Design review of a nanobody against an Erysipelothrix winged helix-turn-helix transcriptional regulator

The target was a winged helix-turn-helix transcriptional regulator from Erysipelothrix, or possibly one domain of it: MDTNDLSIIYDKLLVIHQMMNNNLNEQARLLGYNTSEYLVLMDLAVHPDTDLTSLYSRLGMKKSAVSKIVQNLVERDIITRQEDLDDKRKVHLALSESIANTICKHSAVKQAFAGIEQKPCDLANIQNALDDVIAMLDSKNQIL

The starting nanobody, numbered sequentially along its chain, was: EVQLVESGGGLVQAGGSLRLSCVASGISISNSLMAWYRQPPGNERDWVATIWRNSGNYADSVKGRFTVSRDNAKNTLYLQMNSLEPEDTATYYCWDITEDIWGQGTLVTVSS

Every structure and every effect on binding described here came from computational prediction, and none was measured.

The first variant carried Thr98Ala in the binder's CDR3, where the threonine hydrogen-bonded to target Thr102 and, through its backbone, to target Lys105. The mutation was predicted to be very harmful, leaving no reliable binding pose. Alanine lacks a hydroxyl, so this design may have depended on the bond to Thr102.

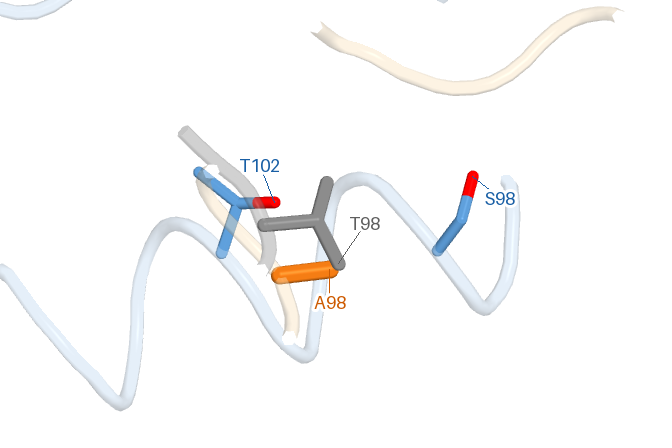
Thr98Ala is shown near target Ser98 and Thr102, with the old side chain gray, the new one orange and target residues blue. Here and below, any dashes link polar atoms that lie close in one sampled model; some don't hold up in repeat predictions, and the text doesn't count them.

Trp52Ile in CDR2 came with Glu99Trp in CDR3. Trp52 lay against target Asp77, Ile78, Ser98 and Ile99 and hydrogen-bonded to the Asp77 backbone, while Glu99 made a backbone bond to target Lys105. The prediction was strongly harmful, and the complex could not be modelled with confidence. Isoleucine may have covered too little of the patch, though the bulky new tryptophan could also have been responsible.

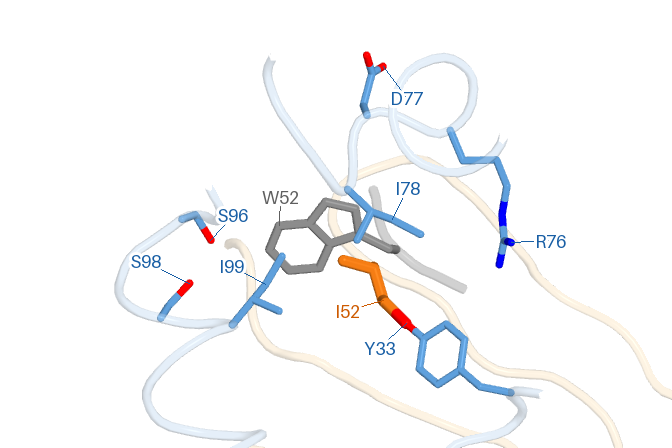
Trp52Ile is shown with target Asp77, Ile78, Ser98 and Ile99.

Trp95Tyr and Ile97Asn both altered CDR3. Trp95 rested on target Leu30 and His106, and Ile97 on target Leu31, Thr102 and His106, with a backbone bond to that histidine. Together they were predicted to be severely harmful, with no convincing pose. More polar side chains probably suited this leucine-lined surface poorly.

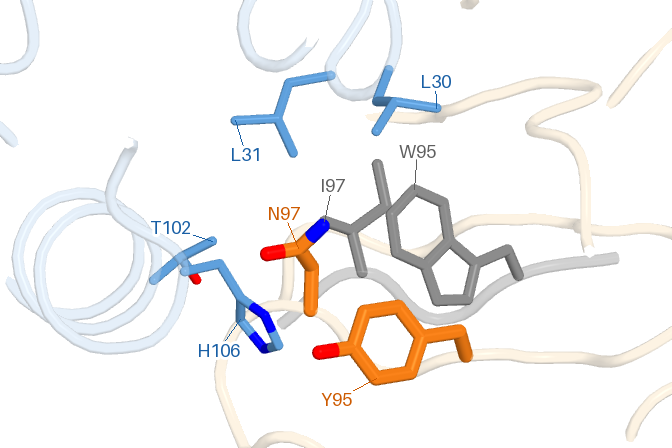
Trp95Tyr and Ile97Asn are shown with target Leu30, Leu31, Thr102 and His106.

Asn31Asp changed a CDR1 residue whose backbone hydrogen-bonded to target Ser98. It was predicted to be helpful and became the baseline. Aspartate kept the same bond while adding a negative charge, and the contacts did not explain the gain.

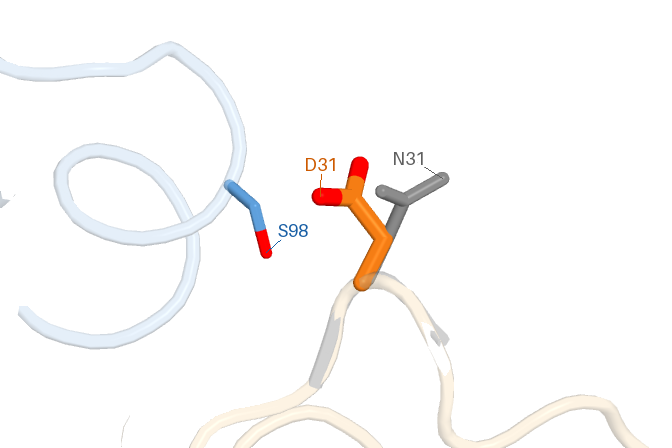
Asn31Asp is shown beside target Ser98.

Ser32His in CDR1 and Gly56Val in CDR2 replaced residues with no consistent target contact. The pair was predicted to be harmless, scarcely differing from the baseline, and was not kept. His32 only grazed target Ser98, Val56 found no stable partner, and binder Trp52 stopped packing against target Asp77. Both new side chains seemed to sit at the margin of the interface.

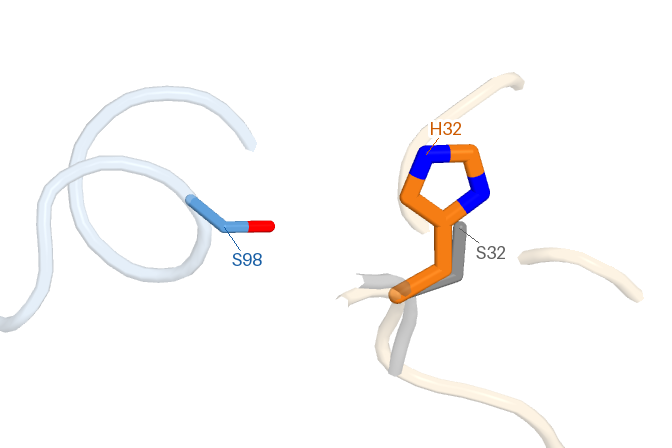
Ser32His is shown beside target Ser98.

Another variant combined Trp52Phe, Gly56Val and Asn57Arg in CDR2. Trp52 covered the patch around target Asp77 and Ile99, Gly56 had no regular partner, and Asn57 hydrogen-bonded to target Arg76 and the Gly32 backbone. The predicted effect was neutral, so the baseline stood. Phe52 met target Asp77, Ser96 and Ile99 but lacked tryptophan's hydrogen bond, and the Val56 backbone bonded to Arg76. Arg57 kept the Gly32 bond, leaned on target Tyr33 and Arg76, and formed a salt bridge with target Glu37. That gain may have been offset by repulsion from Arg76 and by binder Leu33 losing contact with target Thr102.

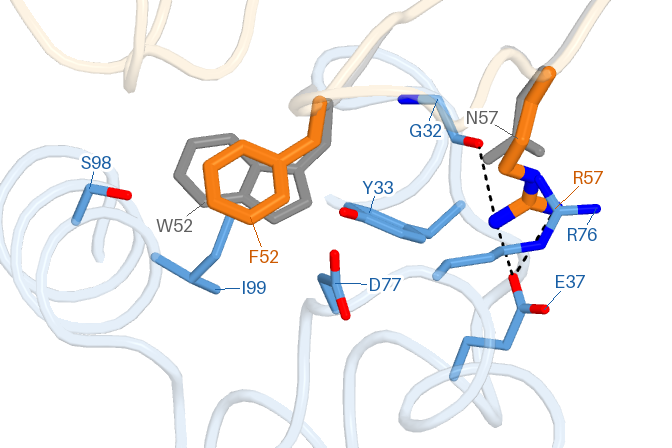
Trp52Phe and Asn57Arg are shown with target Gly32, Tyr33, Glu37, Arg76, Asp77 and Ile99.

Trp52Phe and Asn57Arg were then paired with Ser32His, again replacing the tryptophan over target Asp77 and Ile99, the asparagine bonded to target Gly32 and Arg76, and a serine without a regular partner. This combination was predicted to be helpful, and all three mutations entered the baseline. Phe52 lay against target Asp77, Ile78 and Ile99, and His32 brushed target Ser98. Arg57 again engaged Gly32, Tyr33 and Glu37, staying near Arg76 but no longer pressed against it. Binder Trp95 lost its contact with target Leu30. The salt bridge may have paid off with less crowding at Arg76, but no single mutation could be credited.

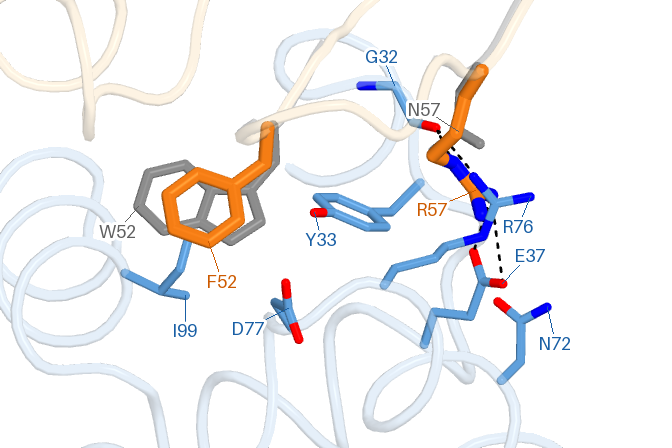
Trp52Phe and Asn57Arg are shown with target Tyr33, Glu37, Arg76, Asp77 and Ile99.

Phe52Leu, Arg53Ile and Glu99Tyr came next. Phe52 contacted target Asp77, Ile78 and Ile99, Arg53 lay along Asp77 in a salt bridge, and Glu99 only skimmed target Lys105. The set was predicted to be very harmful and gave no dependable pose. Removing both the aromatic ring and the charge partner for Asp77 was a plausible cause.

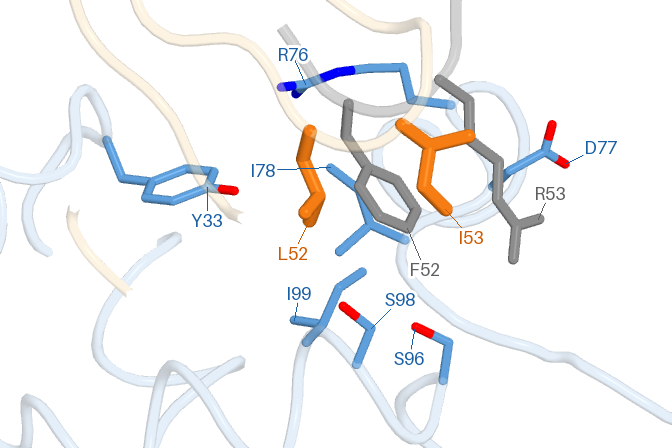
Phe52Leu and Arg53Ile are shown with target Asp77, Ile78 and Ile99.

Phe52Arg and Arg53Lys altered the same ring over target Ile78 and Ile99 and the same salt bridge to target Asp77. A large harmful effect was predicted, with the binder's placement uncertain. Lysine preserved the charge at 53, so suspicion fell more on putting a charge against the isoleucines, although lysine's shorter reach could also have mattered.

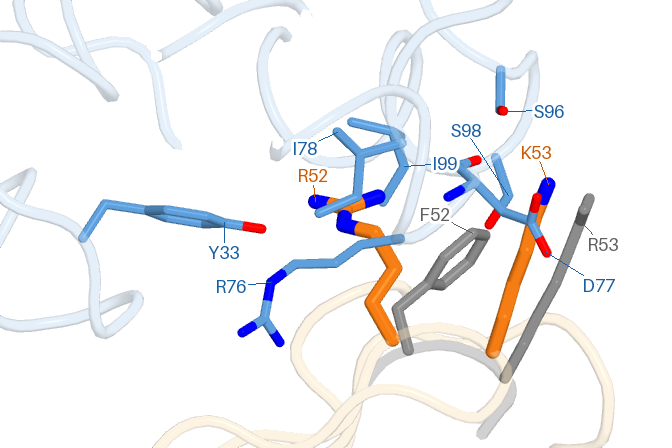
Phe52Arg and Arg53Lys, laid onto the baseline pose, are shown with target Asp77, Ile78 and Ile99.

Phe52Gln, Ser55Thr and Ile97Val touched three sites: the patch around target Ile99, the serine's contact with target Arg76, and the isoleucine's seat on target Leu31, Thr102 and His106. The variant was predicted to be highly harmful, and no credible pose emerged. Polar glutamine was the most drastic change, but the added methyl at 55 or the missing one at 97 may have contributed.

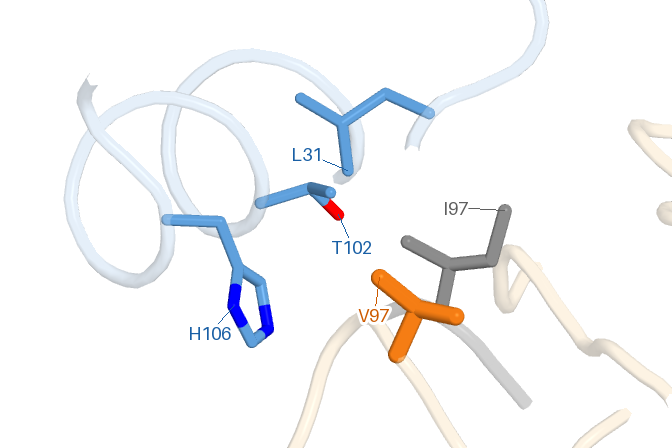
Ile97Val is shown with target Leu31, Thr102 and His106.

Asp31Asn, His32Gln and Thr98Leu were tried together. Asp31 made a backbone bond to target Ser98, His32 lightly touched that serine, and Thr98 bonded to target Thr102 and Lys105. These were predicted to be strongly harmful, with no trustworthy complex. The variant undid an earlier gain at 31, and leucine may have been too bulky beside Thr102.

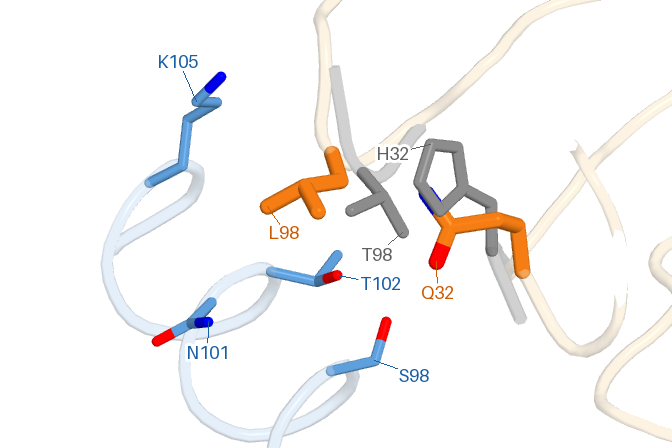
Thr98Leu and His32Gln, laid onto the baseline pose, are shown with target Ser98, Thr102 and Lys105.

Thr50Val in CDR2 was combined with Phe52Lys and Thr98Asn. Thr50 hydrogen-bonded to the backbone of target Leu31, Phe52 covered target Asp77, Ile78 and Ile99, and Thr98 bonded to target Thr102 and Lys105. The predicted result was again very harmful, without a settled pose. Valine cannot supply threonine's hydroxyl bond, and lysine probably fitted the nonpolar patch badly, but the effects could not be separated.

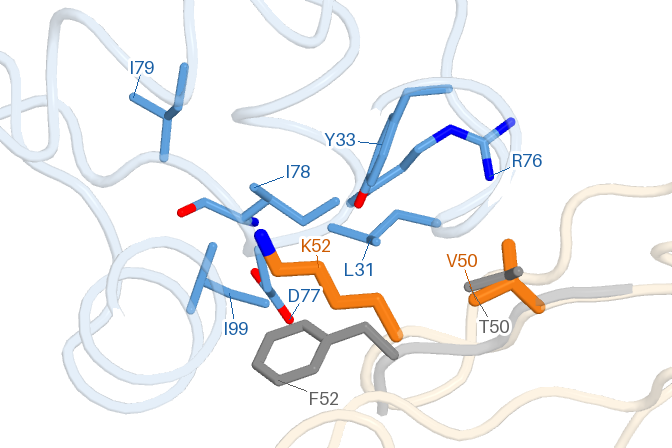
Phe52Lys and Thr50Val, laid onto the baseline pose, are shown with target Leu31, Asp77, Ile78 and Ile99.

Ser28Thr, at a CDR1 position with no lasting target contact, was joined by Thr98Ala, at the threonine bonded to target Thr102 and Lys105. The pair was predicted to be helpful and became the baseline. Thr28 made no lasting contact either, and Ala98 kept only the backbone bond to Lys105. Binder Phe52 gained target Ser96, while binder Leu33 lost Thr102. These shifts did not clearly explain the gain. Since Thr98Ala alone had been harmful in the starting design, its effect apparently depended on the rest of the sequence. Perhaps the intervening mutations made the hydroxyl dispensable.

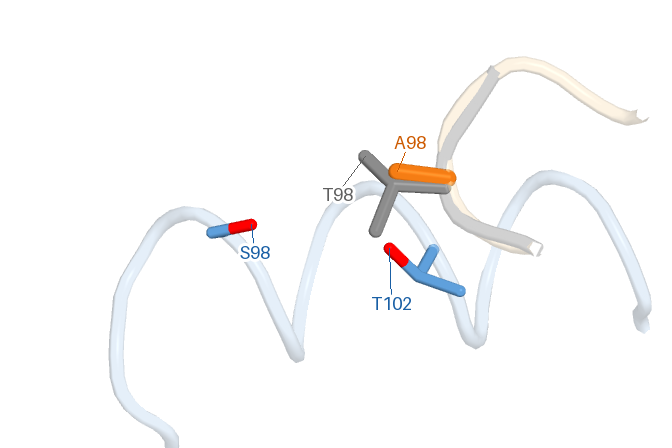
Thr98Ala is shown with target Ser98 and Thr102.

Leu33Tyr in CDR1 accompanied Arg53Lys. Leu33 sat against target Ile99, and Arg53 formed the salt bridge with target Asp77. Predictions marked the pair as severely harmful and offered no firm pose. Tyrosine may have overfilled the space by Ile99, or lysine may have held Asp77 less well than arginine's broad, flat head.

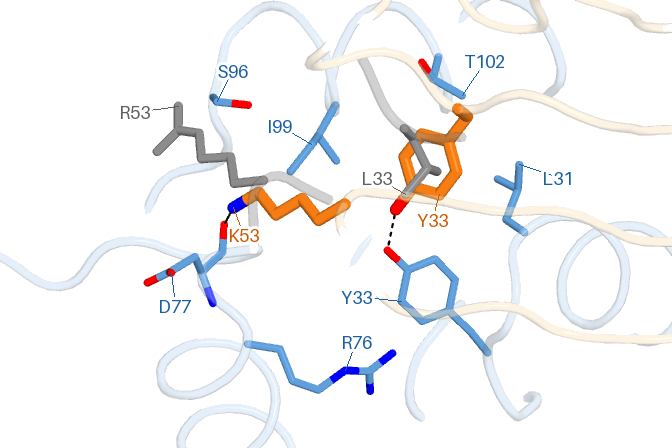
Leu33Tyr and Arg53Lys are shown with target Asp77, Ile99 and Thr102.

Leu33Phe and Phe52Tyr changed neighbors that both rested on target Ile99, with Phe52 also touching target Asp77 and Ser96. They were predicted to be very harmful, and the pose became unreliable. Enlarging both side chains probably crowded their shared site.

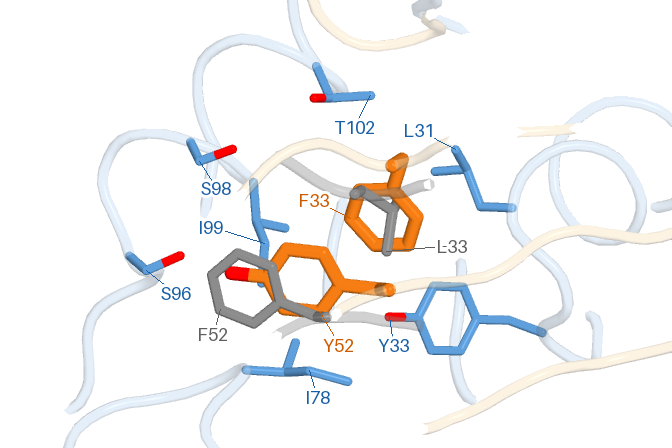
Leu33Phe and Phe52Tyr are shown with target Ile78, Ser96 and Ile99.

The best design carried Ser28Thr, Asn31Asp, Ser32His, Trp52Phe, Asn57Arg and Thr98Ala. It was predicted to be a large improvement on the start, with moderate confidence in its interface. Its sequence was: EVQLVESGGGLVQAGGSLRLSCVASGITISDHLMAWYRQPPGNERDWVATIFRNSGRYADSVKGRFTVSRDNAKNTLYLQMNSLEPEDTATYYCWDIAEDIWGQGTLVTVSS

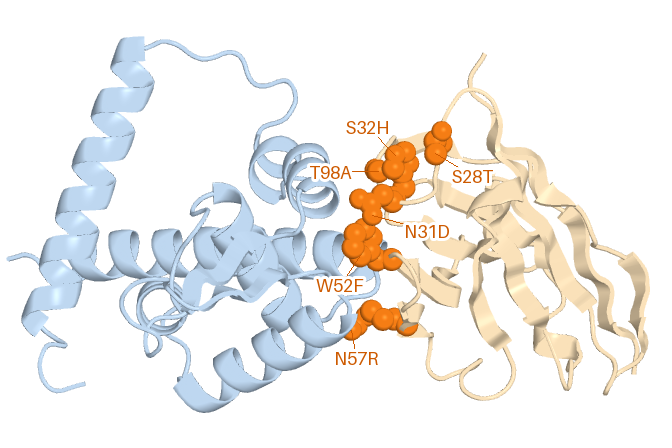
The final complex is shown with the target pale blue, the binder pale orange and the side chains that differ from the start as orange spheres.

The predictions favored nonpolar coverage of two target patches. Binder Leu33 and Phe52 covered the one around target Ile99, while binder Trp95 and Ile97 covered target Leu31 and His106. Around them, binder Arg53 and Arg57 paired with target Asp77 and Glu37, and binder Ser55 and Gly56 bonded to target Arg76. Binder Tyr37 and Thr50 supplied hydroxyls to the backbone of target Leu30 and Leu31, and framework Trp47 rested on target Gly32. At binder positions 31 and 98, which bonded through their backbones, the predictions favored aspartate and a small residue respectively, with alanine at 98 succeeding only in the later sequence.

The predictions argued against anything but phenylalanine or tryptophan at binder position 52, aromatic rings at 33, replacing Arg53, and smaller or more polar residues at 95 and 97. All of those changes came with other mutations, so they marked risks rather than firm rules for individual positions.